Engineer: The target is PhoB, the phosphate regulon transcriptional regulatory protein from Pseudomonadota.

Target sequence: MRYNSEILRTNEFISVRKIKLLIIEDEIAIRDMVRFSLPDEFELLDAEDTAKAIKQLAAQIPDLILLDWMLPGKSGIEFIEWIKQKEIWQDIPIVLLTAKAEEENKVRGLMSGADDYITKPFSPDELIARIRAILRRGPLISSNQEIKIGDIKINTAKHLVTVKDEHIALSPTEYKMLHFFMKHPNKTYSRDQLITYIWGGNIYIDDRTVDVQVRRLRDKLKKYDHHHLIKTIRGAGYQLSTDDTKNA

Starting nanobody, numbered sequentially like the target: QVQLVESGGGLVQAGGSLRLSCAASGRSLGFYSVGWFRQAPGKEREIVGAIDVTGDNTYYADSVRGRVTISRDYAQNTVYLQMNSLKPEDTAVYYCAASNELFGYRLRLEEAYDYWGQGTQVTVSS

Backbone model:
Amino acid sequence: MRYNSEILRTNEFISVRKIKLLIIEDEIAIRDMVRFSLPDEFELLDAEDTAKAIKQLAAQIPDLILLDWMLPGKSGIEFIEWIKQKEIWQDIPIVLLTAKAEEENKVRGLMSGADDYITKPFSPDELIARIRAILRRGPLISSNQEIKIGDIKINTAKHLVTVKDEHIALSPTEYKMLHFFMKHPNKTYSRDQLITYIWGGNIYIDDRTVDVQVRRLRDKLKKYDHHHLIKTIRGAGYQLSTDDTKNA
Amino acid sequence: QVQLVESGGGLVQAGGSLRLSCAASGRSLGFYSVGWFRQAPGKEREIVGAIDVTGDNTYYADSVRGRVTISRDYAQNTVYLQMNSLKPEDTAVYYCAASNELFGYRLRLEEAYDYWGQGTQVTVSS
Repeated sequence: MRYNSEILRTNEFISVRKIKLLIIEDEIAIRDMVRFSLPDEFELLDAEDTAKAIKQLAAQIPDLILLDWMLPGKSGIEFIEWIKQKEIWQDIPIVLLTAKAEEENKVRGLMSGADDYITKPFSPDELIARIRAILRRGPLISSNQEIKIGDIKINTAKHLVTVKDEHIALSPTEYKMLHFFMKHPNKTYSRDQLITYIWGGNIYIDDRTVDVQVRRLRDKLKKYDHHHLIKTIRGAGYQLSTDDTKNA
Repeated sequence: QVQLVESGGGLVQAGGSLRLSCAASGRSLGFYSVGWFRQAPGKEREIVGAIDVTGDNTYYADSVRGRVTISRDYAQNTVYLQMNSLKPEDTAVYYCAASNELFGYRLRLEEAYDYWGQGTQVTVSS
């Protein structure tokens, strides 16, 4: 008991998770160049086309998208138009990899949310500097795989959860749900979006199942007066709010 | 805006198989979840099954489960409904539909679908 609370109080075990970059680029040489040039604070998710990009988006929410404008056909344009209409992903920054200014103007006219452009060929240093500027981040230290919000701590390598330094037992689903919320605080997720990231998009799972699991997770946190962090946003879904962490 | 055209319908003997195709134009079908629906004479339109935008999650109505498979071909911009062990009660007009909904149980609901094909007739003789 005492050893667990002492471990959870050391700042040496609190880390920043890796920045996830999704690259959508059909040329493997370009993807490899980016992969091998990225500092350790980044994780690269590969997609050779938009179908693979959609699978990556369904598995994890990236922090930034690198999109090759010159993908075959109109798939790059269609992808930008499509993703900006999806509430769950519409705020993800997009950096275009482009060869021509006229294509940049066309994308800008269609997508007022294009965040930056990089003309090929580009250096890895130029790319990294632009990514950091968009994310407003300097270099980061690799995580020790621990997430903390208020008195809740998750050691992701061990799937261990503590609240106020006391271990709590969660079912696999309860753990996944808490872990997802803690990675994405202060963002509202619909029941369908939660099904996607917690149940893999299983079409047989309905809203009632989500509600039951939220209730079970809240019940596990109620002993420690942390159940209020998971809020119901009427008509929209659920969110983990950090507004009350000081009072808890 | 996506435009959908079904094909592959026809007359088949009970116990036979058919593969229906849903081809899209205007925009890639790969950005949508797809459902297959059917309407028998004098009956309400009902879901046959659905496949989500990733292609990894599928749903099949109980009346057809085990006999149908929905699949995607991204290169051909096409979604298929493979139907096996056909029964006379499978006789209906079959529709494909595309949804802006990405995932989840709402894909079982007709109101989640935004774009519809004109339908293809499947007739299963006894």

Analyst: All structures and binding outcomes here are computed, not measured.

Engineer: Round 1 makes S28V, T54S and L102R in the binder. Ser28 hydrogen-bonds through backbone to the target's Glu78, Thr54 touches its Lys55, and Leu102 lies against its Trp82, Lys86 and Trp89. Should I worry about binding?

Analyst: Yes, it is predicted to worsen sharply, and no reliable complex emerges. Arginine may be unwelcome beside the target's tryptophans and positive Lys86, though any of the mutations could be responsible. The starting design remains the reference.

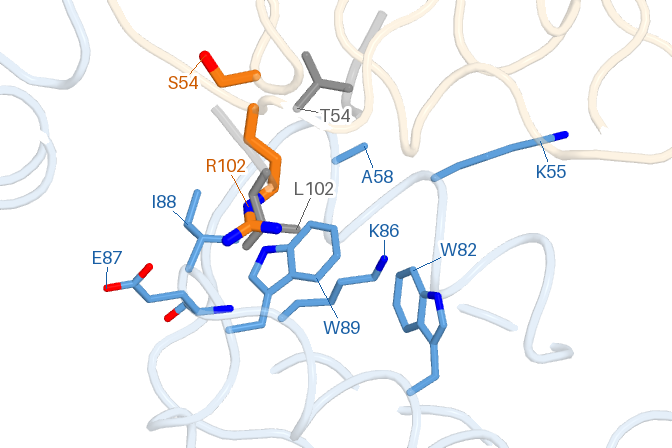
Binder mutations L102R and T54S near target Lys55, Trp82, Lys86 and Trp89, with old side chains gray, new ones orange and target residues blue. Only one of the repeated predictions is pictured each time, with dashes for its possible hydrogen bonds; the text counts only contacts that most of the models share.

Engineer: Round 2 is V53I, F103Y, G104P and R106K. Val53 touches the target's Ile54, and Phe103 its Ala58, Trp89 and Thr196. Gly104 only grazes the target around Ile203, and Arg106 rests against its Asp192. Good idea or bad?

Analyst: Good idea: predicted affinity rises, and this becomes the reference. The binder settles differently. Ile53 reaches the target's Trp82 as well as Ile54, Tyr103 moves to its Asp192, Ile195 and Ile203, and Pro104 meets its Ile203 and Tyr204. Lys106 forms a salt bridge with target Asp192, which also hydrogen-bonds to binder Tyr105. The binder's Asn57 leaves the target's Gly200, Gly201 and Ile203 for Tyr204, to which binder Thr54 now hydrogen-bonds. Proline may stiffen the CDR3 loop while its neighbors satisfy the acid, but the credit belongs to the set.

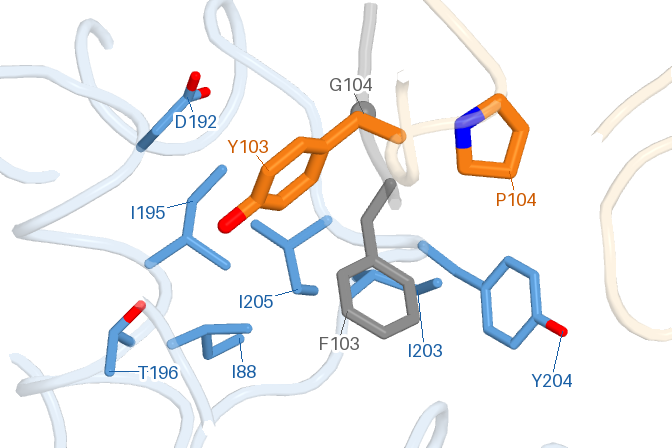
F103Y and G104P near target Asp192, Ile195, Ile203 and Tyr204.

Engineer: Round 3 tries N57A, Y103I, P104F and K106R. The binder's Asn57 and Pro104 touch target Tyr204, Tyr103 covers target Ile195 and Ile203, and Lys106 pairs with target Asp192. Is this a better binder than the reference?

Analyst: No, it is predicted to be much poorer, with no trustworthy placement. Arginine keeps the charge, so I suspect the reshaping at 103 and 104 more: isoleucine lacks the flat ring, and phenylalanine releases proline's hold on the backbone.

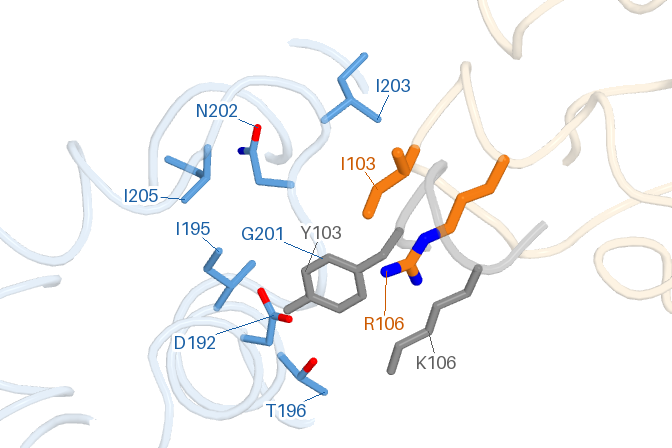
Y103I and K106R near target Asp192, Ile195 and Ile203.

Engineer: Round 4 combines F31Y, Y103L and P104E. Phe31 nestles among the target's Ile54, Glu78, Phe79 and Trp82, with a backbone hydrogen bond to Trp82. Tyr103 and Pro104 share its Ile203. Does this improve binding?

Analyst: No, predicted binding is far worse. Tyr31 keeps the same neighbors, trading the Trp82 hydrogen bond for one to the backbone of target Phe79. Leu103 and Glu104, however, make no lasting contact, which suggests the damage lies mainly in CDR3.

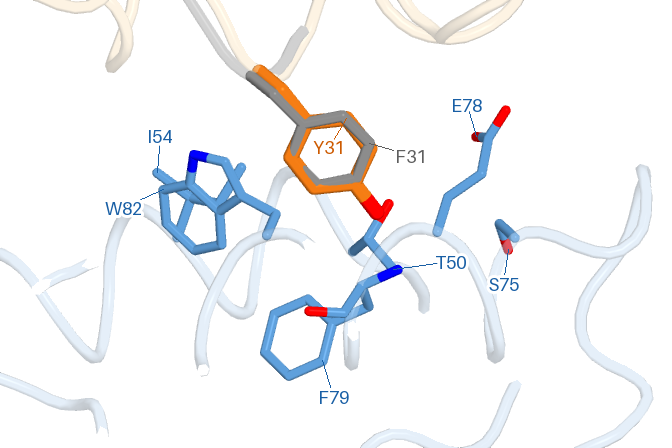
F31Y among target Ile54, Glu78, Phe79 and Trp82.

Engineer: Round 5 brings G30I, D56Y and N57S. Gly30 just brushes the target's Ile54, Asp56 has a salt bridge to its Lys55, and Asn57 touches its Tyr204. How does predicted affinity change?

Analyst: It rises, making this the reference, with the round 2 mutations carried along. Ile30 lies against the target's Thr50, Ala51 and Ile54. Tyr56 gives up the salt bridge and joins Ser57 at target Tyr204. Binder Asp52 also presses against that ring, and binder Thr54 gains target Ile54. Burying more nonpolar surface plausibly outweighs the lost charge pair, although no mutation is tested alone.

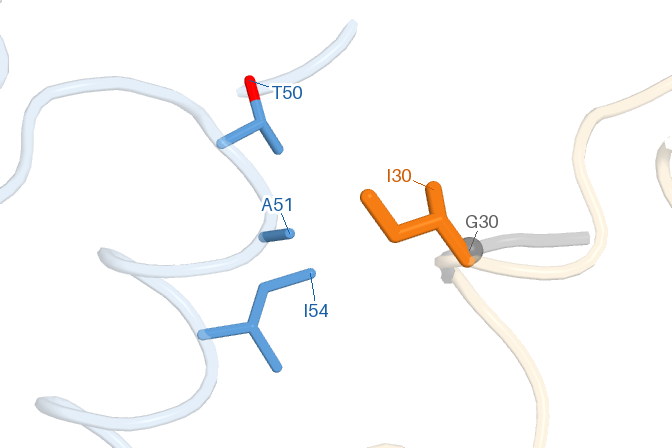
G30I beside target Thr50, Ala51 and Ile54.

Engineer: Round 6 has F31L, Y103F, P104G and Y105S. Phe31 sits by the target's Trp82, and Tyr103 and Pro104 by its Ile203. Tyr105 hydrogen-bonds to its Asp192 and touches its Asp206 and Asp207. Positive, negative or null for affinity?

Analyst: Strongly negative, by prediction, and the binder's position becomes uncertain. The starting design held a pose with Phe103 and Gly104, so losing the rings at 31 and 105 may matter more.

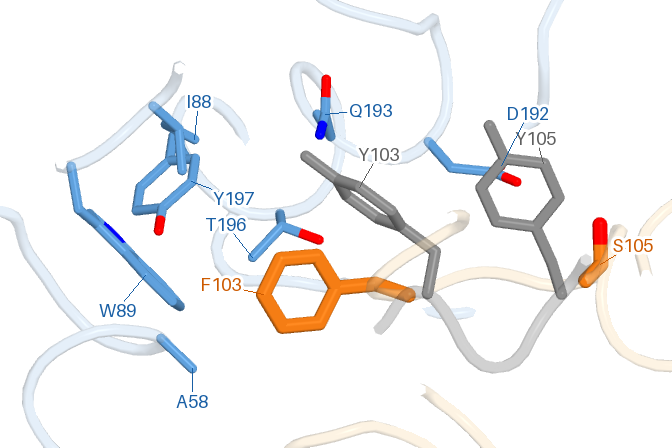
Y103F and Y105S with target Trp89, Asp192 and Thr196.

Engineer: Round 7 is F31N, I53F and N100Y. Phe31 and Ile53 both contact the target's Ile54 and Trp82, while Asn100 makes a backbone hydrogen bond to its Lys86. Could this wreck binding?

Analyst: Yes, a large loss is predicted, with no dependable complex. Asparagine puts a small polar group on a greasy patch, and the bulkier rings at 53 and 100 may not fit.

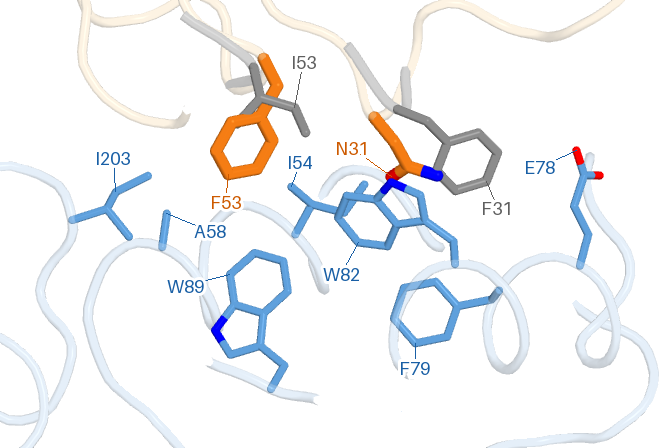
F31N and I53F, overlaid on the reference pose, near target Ile54, Phe79 and Trp82.

Engineer: Round 8 uses F31L, Y103F, P104S and Y105R. The old residues span the target's Trp82 patch, its Ile203 and the acids around its Asp207. Is that a good idea?

Analyst: A bad one: predicted binding drops steeply and no pose is convincing. Arginine seems a natural partner for aspartates, yet it does not rescue this combination, which also loses an aromatic ring at 31 and proline's rigidity.

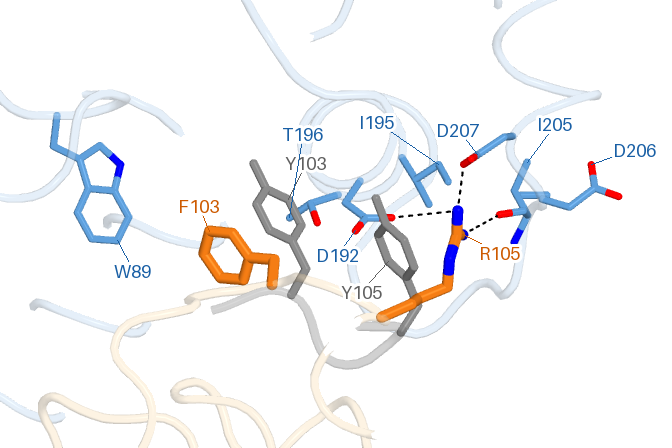
Y103F and Y105R near target Asp192, Ile195, Asp206 and Asp207.

Engineer: Round 9 makes I30N, F31L, D52S and Y105S. Ile30 and Phe31 meet the target's Ile54, Asp52 hydrogen-bonds to its Tyr204, and Tyr105 to its Asp192. Does this beat the reference?

Analyst: No, it is expected to bind far more poorly, and the interface cannot be modelled with confidence. All three binding loops lose bulk or nonpolar character, so several footholds may weaken together.

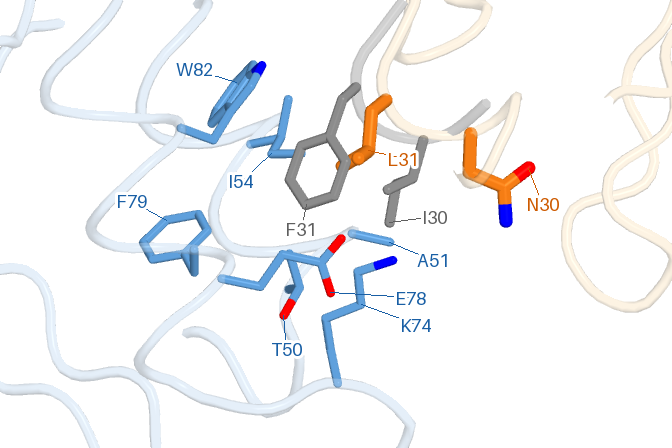
F31L and I30N, overlaid on the reference pose, near target Thr50, Ala51, Ile54 and Trp82.

Engineer: Round 10 tries F31L, S57D and Y105H. Phe31 contacts the target's Phe79 and Trp82, Ser57 its Tyr204, and Tyr105 its Asp192, Asp206 and Asp207. Does binding improve?

Analyst: No, the prediction is much worse, without a credible pose. Histidine keeps a ring but has less reach than tyrosine, and Asp57 adds charge near binder Asp52. Either could compound a poorer fit from Leu31.

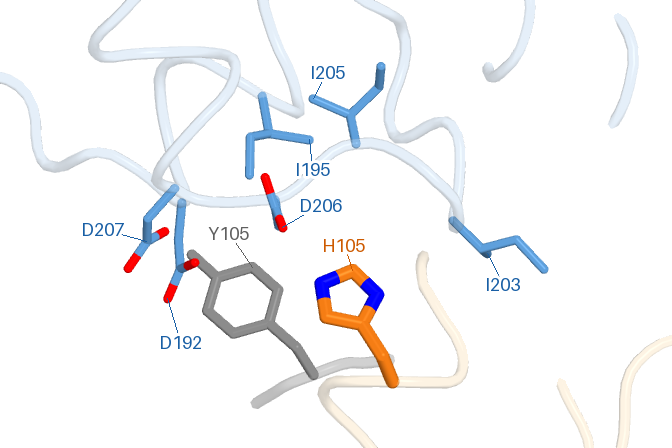
Y105H near target Asp192, Asp206 and Asp207.

Engineer: Round 11 combines F31L, S57G, Y103F and Y105R. Phe31 touches the target's Trp82, Ser57 its Tyr204, and both tyrosines its Asp192. What happens to predicted affinity?

Analyst: It falls a long way, and the placement is unreliable. As in round 8, Leu31, Phe103 and Arg105 come together. Pro104 stays this time, so keeping it is apparently not enough.

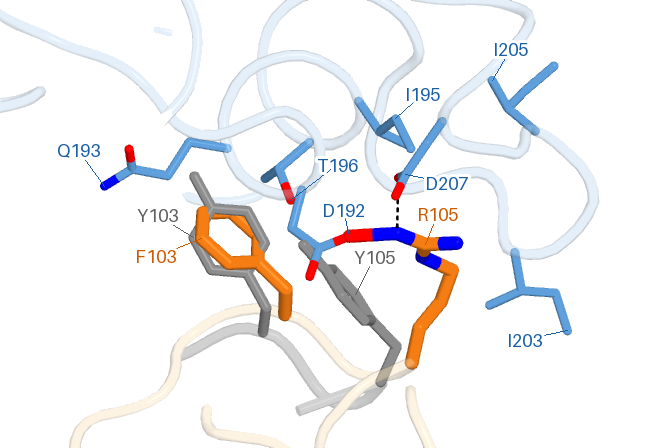
Y103F and Y105R near target Asp192, Ile195, Ile203 and Asp207.

Engineer: Round 12 is R27S, Y56L and P104E. Arg27 only skims the target's Glu78 and Gln85, while Tyr56 and Pro104 lie against its Tyr204. How do you rate it for affinity?

Analyst: Very negative, in the predictions. Ser27 and Glu104 have no stable partners, and Leu56 meets target Lys55 instead. The binder moves: its Tyr74 gains target Ala51, but its Asp52 loses target Tyr204 and its Thr54 loses target Ile54. Phe31 is unchanged, so dismantling the cluster around target Tyr204 may be costly in itself.

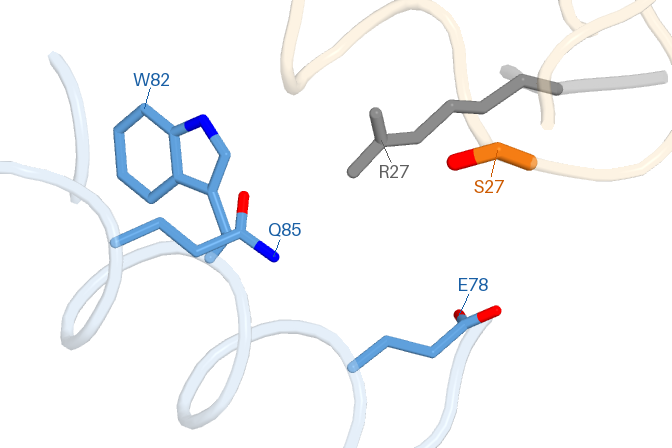
R27S near target Glu78, Trp82 and Gln85.

Engineer: Round 13 brings I53G, Y56I, Y103T and Y105E. Ile53 touches the target's Ile54 and Trp82, Tyr56 its Tyr204, and Tyr103 and Tyr105 its Asp192. Should I be concerned?

Analyst: Yes, binding is predicted to be far weaker, with no settled arrangement. Glycine and the smaller side chains probably leave gaps, while Glu105 would face the target's aspartates and be repelled.

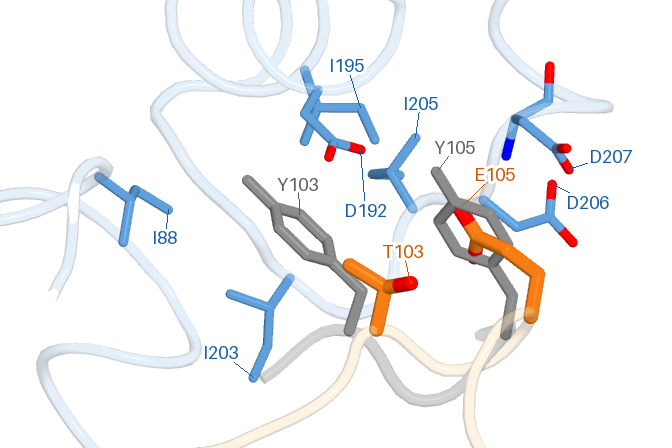
Y103T and Y105E, overlaid on the reference pose, near target Asp192, Ile195, Asp206 and Asp207.

Engineer: Round 14 has S28A, F31L, D52S and P104Q. Ser28 has no regular partner in the reference, Phe31 sits against the target's Trp82, and Asp52 and Pro104 contact its Tyr204. Good or bad?

Analyst: Bad: predicted affinity drops heavily, and the model finds no firm pose. Ala28 looks the least likely cause, since the other mutations disturb both aromatic patches on the target.

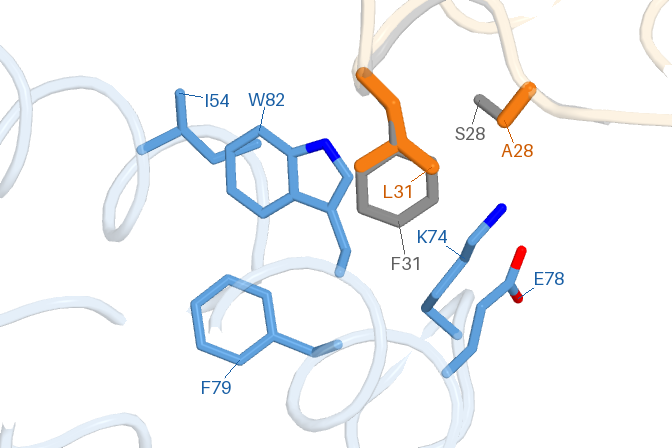
F31L and S28A, overlaid on the reference pose, near target Ile54, Glu78, Phe79 and Trp82.

Engineer: Round 15 makes F31L, Y103F, P104G and K106R. Phe31 touches the target's Trp82, Tyr103 and Pro104 its Ile203, and Lys106 pairs with its Asp192. Is this version the better binder?

Analyst: No, it is predicted to be much poorer, with no reliable pose. The CDR3 mutations restore the starting loop, which did hold a pose alongside Phe31. That casts suspicion on Leu31, though undoing those round 2 changes may also contribute.

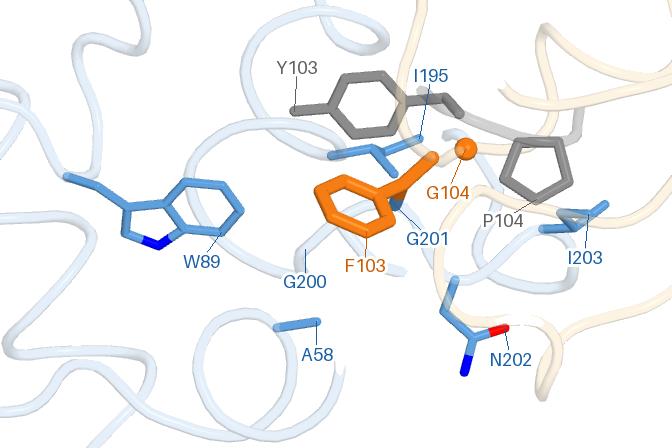
Y103F and P104G near target Trp89, Ile195 and Ile203.

Engineer: Round 16 tries F31Y, T54P, L102F and Y103S. Phe31 contacts the target's Phe79 and Trp82. Thr54 touches its Ile54 and Lys55 and hydrogen-bonds to its Tyr204. Leu102 meets its Lys86 and Trp89, and Tyr103 its Ile195 and Ile203. Does this help binding?

Analyst: No, predicted binding is far worse and no complex is convincing. Tyr31 stayed in place in round 4, so likelier causes are proline removing the hydroxyl at 54, serine removing the ring at 103, or crowding at 102.

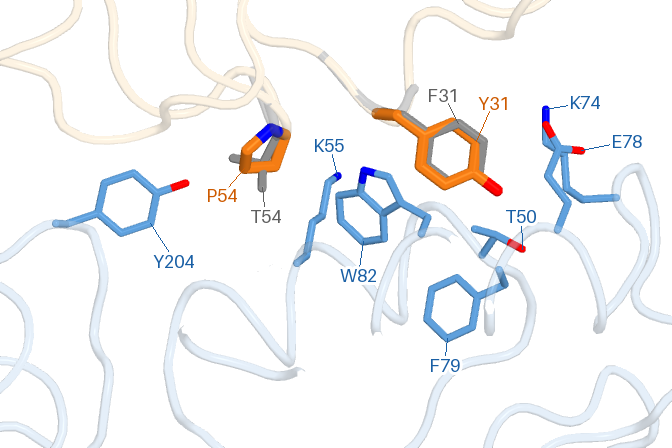
F31Y and T54P, overlaid on the reference pose, near target Lys55, Phe79, Trp82 and Tyr204.

Engineer: Which design comes out best?

Analyst: The round 5 design, with G30I, V53I, D56Y, N57S, F103Y, G104P and R106K. It has a confidently modelled interface and is predicted to bind better than the start.

Final sequence: QVQLVESGGGLVQAGGSLRLSCAASGRSLIFYSVGWFRQAPGKEREIVGAIDITGYSTYYADSVRGRVTISRDYAQNTVYLQMNSLKPEDTAVYYCAASNELYPYKLRLEEAYDYWGQGTQVTVSS

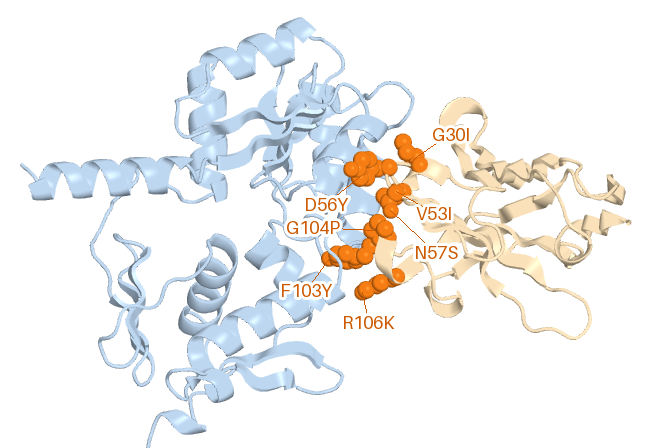
The final complex, target pale blue and binder pale orange, with side chains that differ from the start as orange spheres.

Engineer: What does this target want from a binder?

Analyst: The predictions favor nonpolar cover for the target's helical face around Ile54, Phe79 and Trp82, supplied by the binder's Ile30, aromatic Phe31 and Ile53, with Leu102 against target Trp89. They favor surrounding target Tyr204 with Tyr56, a small Ser57, a rigid Pro104 and hydrogen bonds from Asp52 and Thr54. Binder Tyr103 covers target Ile195 and Ile203, while target Asp192 suits a hydrogen-bond donor at 105 and a positive charge at 106, here tyrosine and lysine.

They disfavor giving up the rings at binder positions 31, 103 and 105, placing acids at 104 or 105, or adding charge at 102. Every round changes several residues, so these preferences are inferred from combinations.